Engineer: The target is the LexA repressor DNA-binding domain-containing protein.

Target sequence: MQPTKKQKILLDFIDGFIKGNGYSPTLREIMRALGYKSVSTVAKHVDNLVAAGLLDKRDGEVRSLVLCQAEKEAWWQNLVKEIKQREAADDEKSRLEAEILKKALEIVRR

Starting binder: SPEAARLKQNIEDTKDVIEESRRVMRRVRRDARPGDADAARQLRVLRKIERMLLGALRMLKRMYRAAQ

Backbone model:
């Protein structure tokens, strides 16, 4: 699913806010930063992004927004790290573990 | 949709990898001698790998639901 221009602007703001602060923005912070008229308008846009599979949130939790693409990238980077560690070890058990991880990495990169 | 079909295939392939990991764990458990520290270490690593694979499966299922 490719985001619309408006969706990309919202996702880029959320991404930049998390990278700069270490936590997700509130809906009010999004409203103020991007010039929306109300928190309810932002909430509708956020819910649309969640429905589109571009964003995730934990219901009832403040500062719970996560970009789905960033979660995927972090997950596959963790796989690459685990594979490298197993390949550095010179034994058959570590090679078997790496093979399982490589299969998972190939699926995610599709 | 082509995206939904791709994600459905990825979900099934991930389930297959999880099953493979579980088969390996069962084999290690069966072949271990009493007090085998290497087997215990390997099982801990394989359980970590299983948790990572289950996380990927949850992520893929979220994406699949959104693509329908």
């Amino acid at each position: 699913m490719q985001p619309t221009k408006k969706q990309k602007i919202l996702l880029d703001f959320i991404d930049g806010f998390i990278k700069g602060n270490g936590y997700s923005p509130t809906l009010r912070e999004i409203m103020r930063a991007l010039g929306y008229k109300s928190v309810s308008t932002v909430a509708k846009h956020v819910d649309n992004l969640v429905a589109a599979g571009l964003l995730d949130k934990r219901d009832g939790e403040v500062r719970s927004l996560v970009l789905c693409q960033a979660e995927k990238e972090a997950w596959w980077q963790n796989l690459v790290k685990e594979i490298k560690q197993r390949e550095a070890a010179d034994d058959e058990k570590s090679r078997l573990e790496a093979e399982i991880l490589k299969k998972a990495l190939e699926i995610v990169r599709r | 949709s082509p995206e939904a079909a791709r994600l459905k295939q990825n979900i099934e392939d991930t389930k297959d990898v999880i099953e493979e990991s579980r088969r390996v764990m069962r084999r290690v458990r069966r072949d271990a001698r009493p007090g085998d520290a290497d087997a215990a270490r390997q099982l801990r690593v394989l359980r970590k790998i299983e948790r990572m694979l289950l996380g990927a499966l949850r992520m893929l299922k979220r994406m699949y639901r959104a693509a329908q």

All structures and binding outcomes here are computed, not measured.

The first binder mutant is T14H/V17W/R41L. V17 rests against target K103, while T14 and R41 only graze target I107 and K93, respectively. What does it do to affinity?

Analyst: It lowers predicted affinity sharply, leaving no reliable model of the complex. Tryptophan may be too bulky beside target K103, but the three swaps cannot be judged separately.

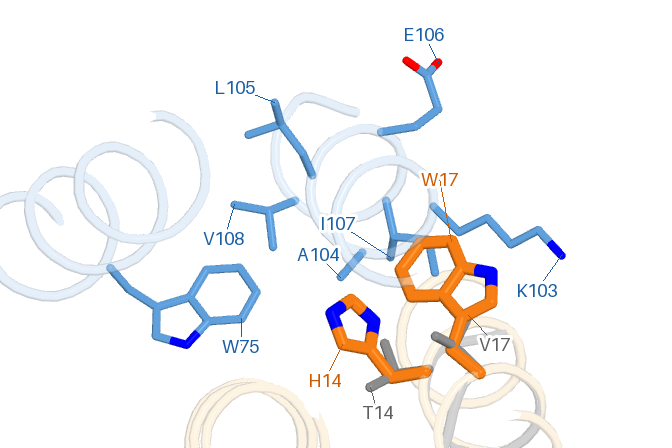
V17W/T14H overlaid on the earlier pose near target K103 and I107, with old side chains gray, new ones orange and target residues blue. Throughout, dashed lines are the polar contacts of just the one model drawn; only those that persist from model to model count as bonds in the text.

Engineer: Back on the starting binder, take R6D/D13S/V45Y/I49H. R6 hydrogen-bonds to the backbone of target R110, and D13 forms a salt bridge with its side chain. V45 and I49 both touch target E97. Is this bad news for binding?

Analyst: Yes, very bad in the prediction, which cannot place the binder with confidence. Losing the salt bridge and crowding target E97 with rings could both contribute.

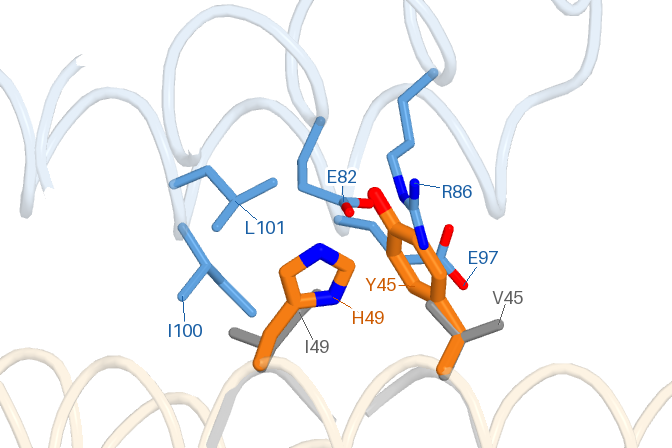
I49H/V45Y overlaid on the earlier pose near target R86, E97 and L101.

Engineer: In D13T/S21D/K48L/I49M, D13 and K48 start out paired with target R110 and E82. S21 touches target I100, and I49 meets target E97 and L101. Tighter or looser?

Analyst: Much looser, as modelled, with no dependable bound arrangement. Removing two salt bridges at once is a plausible cause, as is putting a charge beside the target's hydrophobic I100.

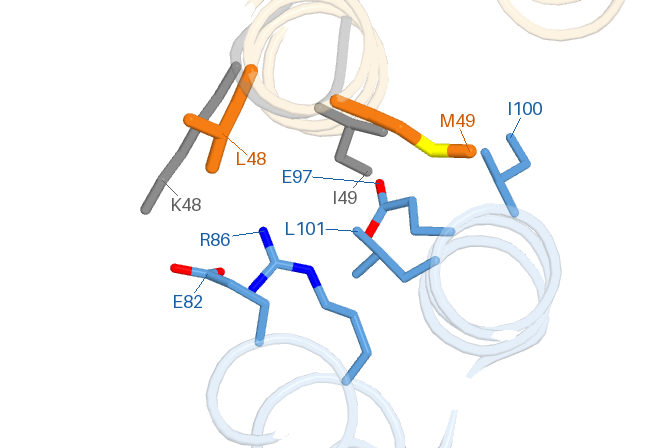
I49M/K48L overlaid on the earlier pose near target E82, E97 and L101.

Engineer: Does V17D/E20Y/A39Q/M52K reduce affinity? V17 and E20 contact target K103, E20 through a salt bridge. A39 brushes target K93, and M52 lies against target N78, L79 and E82.

Analyst: Yes, predicted affinity falls steeply, and the new contacts are uncertain. Two nonpolar contact residues become charged, and stripping water from those charges may be costly.

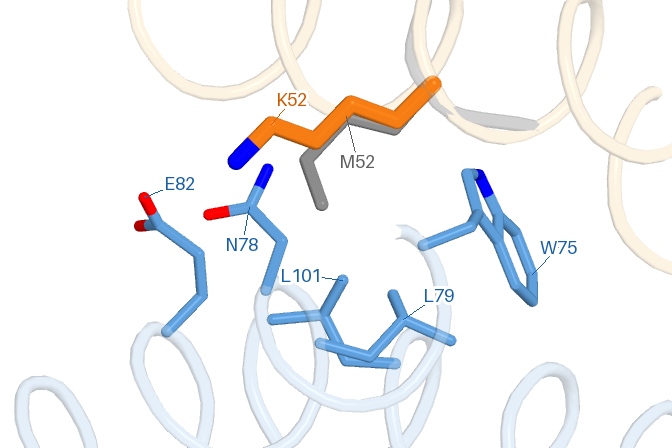
M52K overlaid on the earlier pose near target N78, L79 and E82.

Engineer: R6Y/M52Q/L53W changes the binder's contacts with target R110 and the L79 patch, plus L53, which skims target I100 and A104. What happens to affinity?

Analyst: Computed affinity drops a long way, and no convincing complex emerges. Glutamine may suit the target's leucine less well than methionine does, or the tryptophan may lack room.

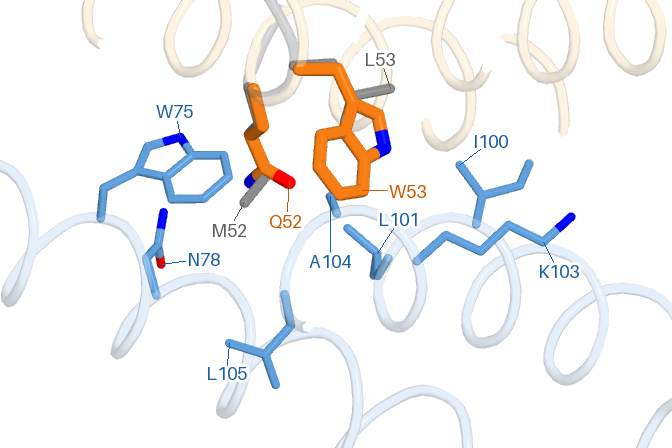
M52Q/L53W overlaid on the earlier pose near target N78, I100 and A104.

Engineer: Is N10W/Q42M/R62Q bad news? N10 touches target I107 and hydrogen-bonds to target R110. Q42 leans on target K93, and R62 forms salt bridges with target D56 and E71.

Analyst: Yes, expected binding is far weaker, with the binder's placement in doubt. Tryptophan cannot reproduce asparagine's compact hydrogen bonding, and glutamine lacks arginine's charge, so either loss might matter.

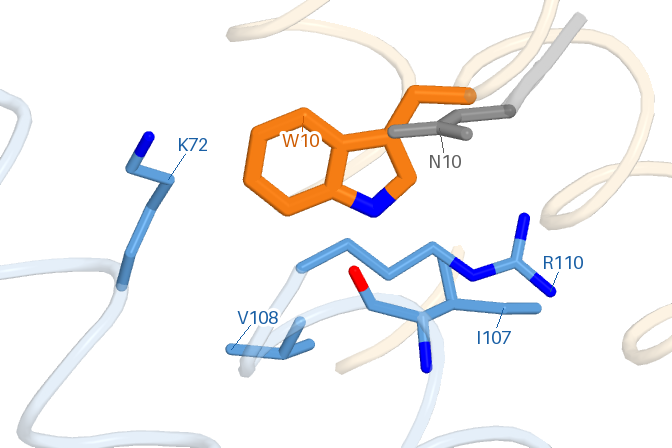
N10W beside target I107, V108 and R110.

Engineer: Tighter or looser after E20D/D38W/M52W? E20 pairs with target K103, D38 hardly reaches target K93, and M52 covers the patch around target L79.

Analyst: Far looser by prediction, without a trustworthy structure. The shorter aspartate may reach the lysine poorly, though two bulky tryptophans confound that reading.

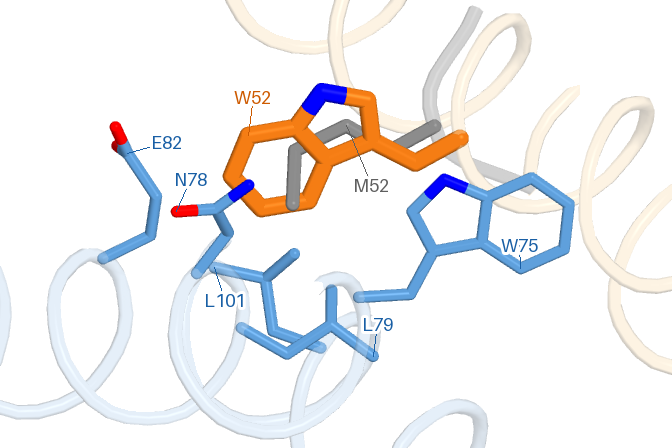
M52W beside target N78, L79 and E82.

Engineer: Does D13V/I49Y/A66W reduce affinity? D13 contacts target I107 and R110, I49 sits against target E97 and L101, and A66 touches target A52.

Analyst: Yes, modelled affinity decreases greatly, and the binding mode is unresolved. Valine cannot keep the salt bridge to target R110, and the added rings may not fit.

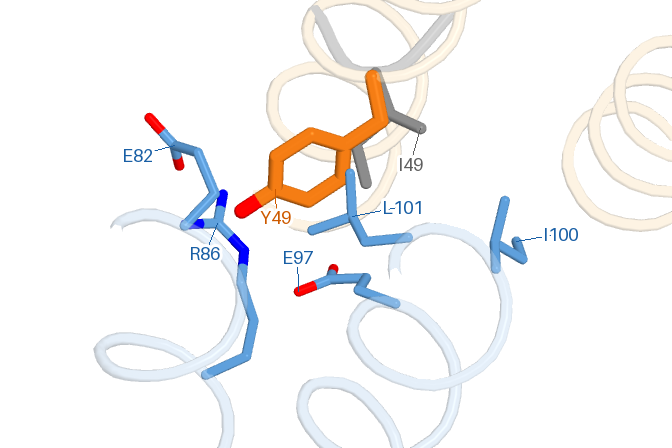
I49Y overlaid on the earlier pose near target E97, I100 and L101.

Engineer: R6W alone replaces the arginine that hydrogen-bonds to the backbone of target R110. What does that do to affinity?

Analyst: It lowers predicted affinity and leaves the docking uncertain. As a single swap, it suggests that arginine's flexible, hydrogen-donating side chain suits the end of the target chain better than a large ring. The starting binder remains the best design so far.

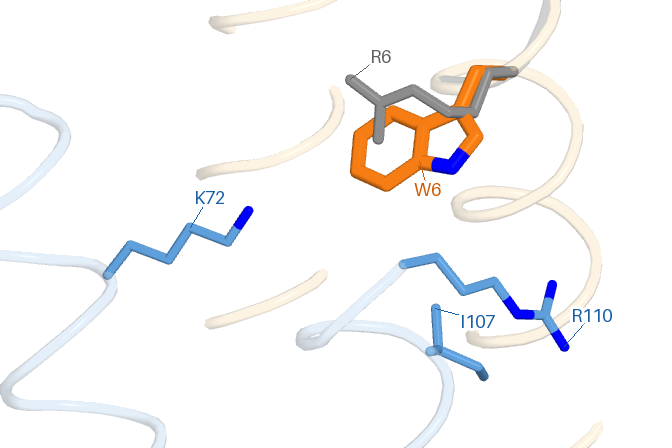
R6W overlaid on the earlier pose near target I107 and R110.

Engineer: V45S changes a valine on the binder's second helix that presses against target E97. Is that bad news for binding?

Analyst: No, the prediction is very good news, and this becomes the best design so far. Binder S45 hydrogen-bonds to target R86 and E97, so a small hydroxyl probably suits this charged spot better than valine's methyl groups. Binder R6 and N10 also gain packing against target R110, and binder I49 against target R86, while binder S21 leaves target I100.

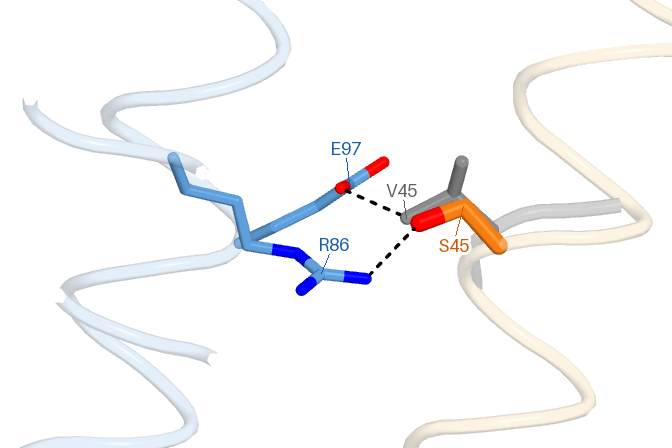
V45S beside target R86 and E97.

Engineer: With V45S carried forward, consider N10D. N10 lies against target I107 and R110 and hydrogen-bonds to the latter. Tighter or looser?

Analyst: Neither, really, in the prediction, so the swap is not kept. Binder D10 still touches target I107 and forms a salt bridge with target R110, but binder R6 loses its packing there. The changes may offset each other; a new salt bridge need not be a net gain.

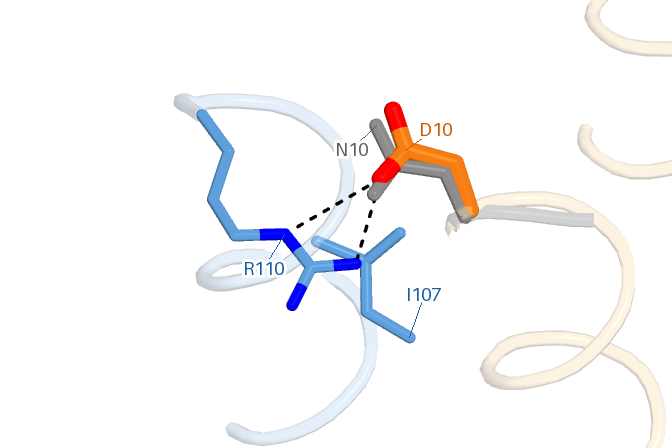
N10D beside target I107 and R110.

Engineer: Does Q42Y/L46Y/M52Y reduce affinity? Along the binder's second helix, Q42 touches target K93, L46 touches target E97, and M52 meets target N78, L79 and E82.

Analyst: No, predicted affinity increases, making this the best design so far. Binder Y42 spans target K93 and E97, and binder Y46 spans target E97 and I100. Binder Y52 keeps methionine's partners and adds packing and a backbone hydrogen bond with target W75. Broader coverage may outweigh the contacts lost with target L96 and R86, but no single tyrosine can take the credit.

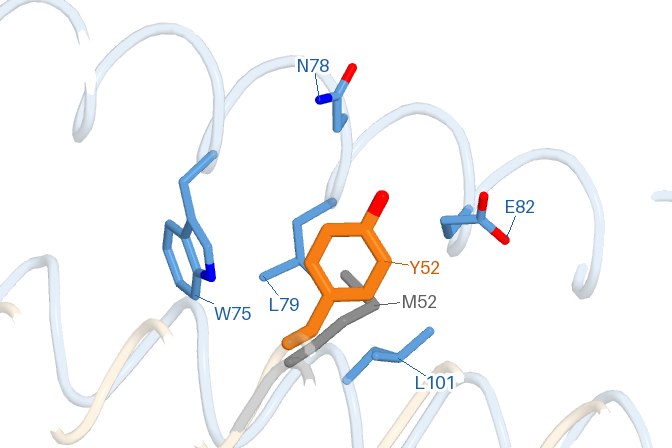
M52Y beside target W75, N78, L79 and E82.

Engineer: On that three-tyrosine binder, A56V enlarges an alanine resting on target W75. What does it do to affinity?

Analyst: It lowers computed affinity substantially and is dropped. Binder V56 reaches target V108 as well as W75, but the hydrogen bonds from binder Y52 to target W75 and binder N10 to target I107 disappear. Binder M59 also loses target E71. In this setting, the branched side chain may nudge its neighbours out of position.

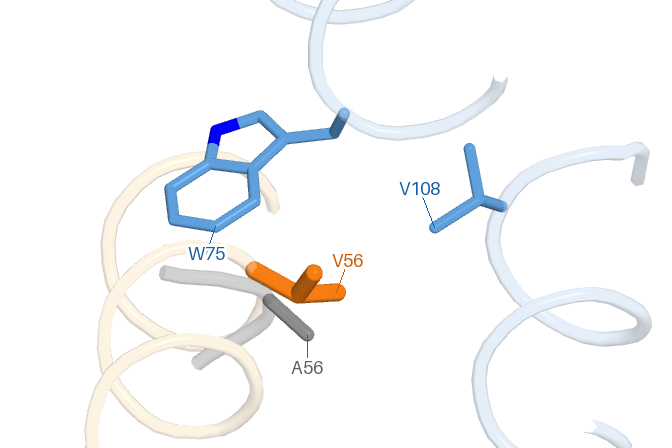
A56V beside target W75 and V108.

Engineer: Is R6Y/N10D/Y52M bad news? R6 lies against target R110, N10 hydrogen-bonds to the backbone of target I107, and Y52 covers target W75, N78, L79 and E82.

Analyst: Yes, predicted binding is much worse. Binder Y6 finds no lasting contact, and binder M52 keeps only target L79 and E82. Binder D10 trades the backbone bond for a salt bridge with target R110. Since N10D is neutral on an earlier design and R6W hurts alone, losing the arginine is a reasonable suspect, though it is not isolated here.

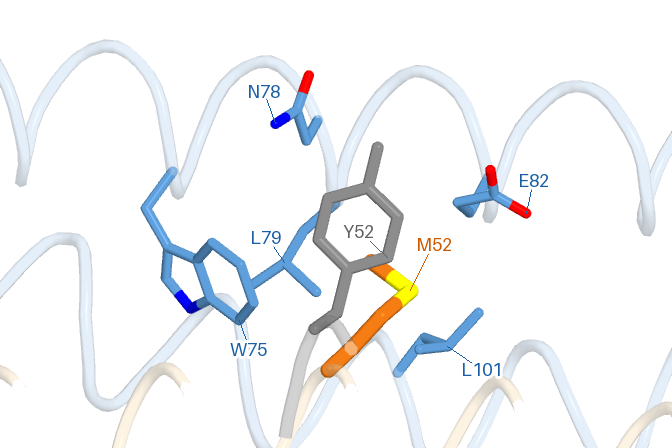
Y52M beside target W75, L79 and E82.

Engineer: Again from the three-tyrosine binder, take N10S/Y42R/Y52M/A56V. N10 holds target I107, Y42 spans target K93 and E97, and both Y52 and A56 touch target W75. Tighter or looser?

Analyst: Far looser, as computed, and the complex is too uncertain to read contacts from. Arginine may be repelled by target K93, and serine may be too short to reach the backbone of target I107.

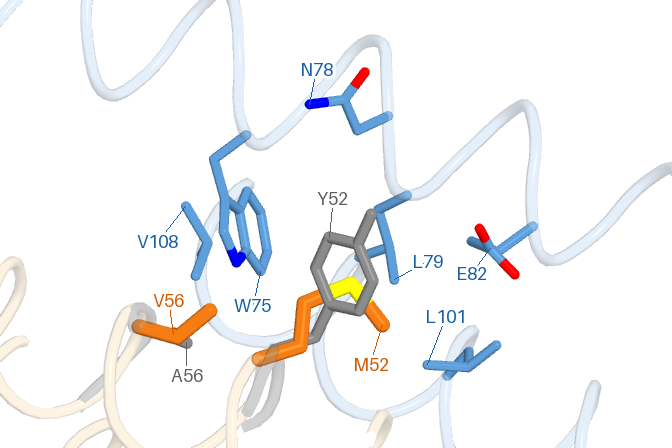
Y52M/A56V overlaid on the earlier pose near target W75, L79 and V108.

Engineer: Does Y46L/Y52M/A56V/M59Q reduce affinity? Y46 touches target E97 and I100, Y52 and A56 share target W75, and M59 lies against target E71, K72 and W75.

Analyst: No, modelled affinity rises, and this is now the best design so far. Binder L46 only grazes target E97, while binder M52 covers target N78, L79 and E82. Binder V56 meets target W75 and L79, and binder Q59 keeps target W75. Binder S21, V24 and I49 regain target I100, L96 and R86, respectively, although some contacts go, including binder R58's salt bridge with target E71.

Valine at binder position 56 may fit better beside methionine than beside tyrosine. Yet the previous mutant has that same pair, so the accompanying swaps evidently matter too.

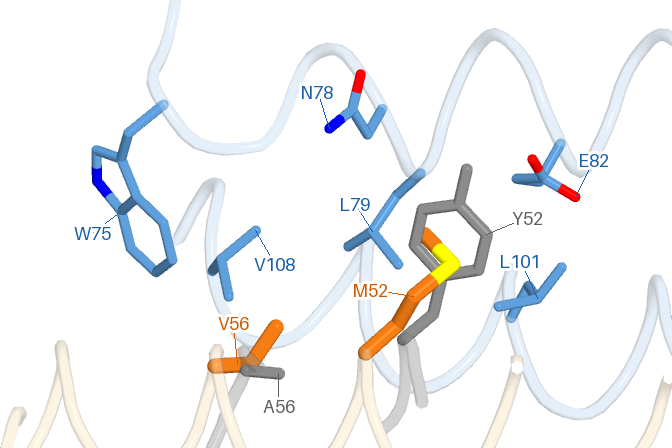
Y52M/A56V beside target W75, N78, L79 and E82.

Engineer: On that design, Q59W replaces the glutamine touching target W75. What does it do to affinity?

Analyst: It lowers predicted affinity, so glutamine stays. Binder W59 hydrogen-bonds to target E71 and contacts target K72, W75 and V108, and binder R62 gains a salt bridge with target E71. However, binder M63 loses target W75, binder R6 loses its packing on target R110, and binder N10 loses its bond to target I107. The large ring may win local contacts at the expense of the overall fit.

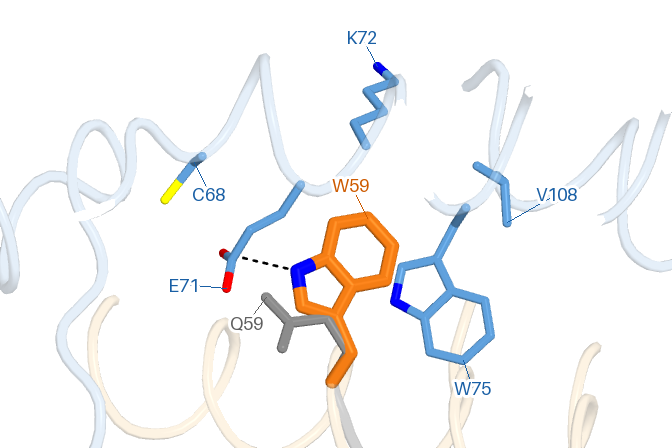
Q59W near target E71, K72, W75 and V108, with the old binder overlaid on the new pose.

Engineer: Which design is best overall?

Analyst: The one carrying Q42Y/V45S/A56V/M59Q relative to the start. Its predicted binding is far better than the starting binder's, and its interface is modelled with confidence.

Final sequence: SPEAARLKQNIEDTKDVIEESRRVMRRVRRDARPGDADAARYLRSLRKIERMLLGVLRQLKRMYRAAQ

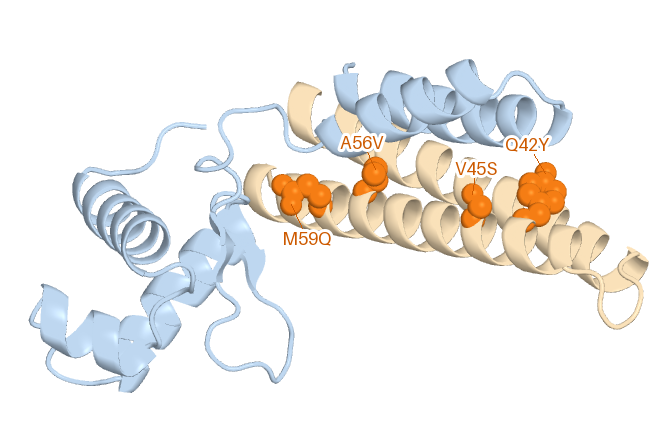
The whole final complex, with the target pale blue, the binder pale orange and side chains that differ from the start as orange spheres.

Engineer: What does this target want from a binder?

Analyst: The predictions most clearly favor a small hydrogen-bonding side chain at binder position 45, where serine meets target R86 and E97. On the first helix, they favor keeping binder R6 and N10 for hydrogen bonds to the target backbone, and the acids D13 and E20 for target R110 and K103. The binder's compact V17, S21 and V24 follow target K103, I100 and L96.

On the second helix, the favored binder lays the Y42 ring across target K93 and E97 and pairs K48 with target E82. Its nonpolar I49 and M52 cover target L101 and L79, while its V56, Q59, L60 and M63 gather around target W75. Most of these preferences rest on modelled contacts and combined swaps, so they are less certain.

The predictions argue against tryptophan at binder positions 6 and 59, against enlarging A56 to valine on its own beside binder Y52, and against combinations that remove the salt bridges to target R110, K103 or E82. They favor added bulk only where the binder's hydrogen bonds near target I107 and R110 survive.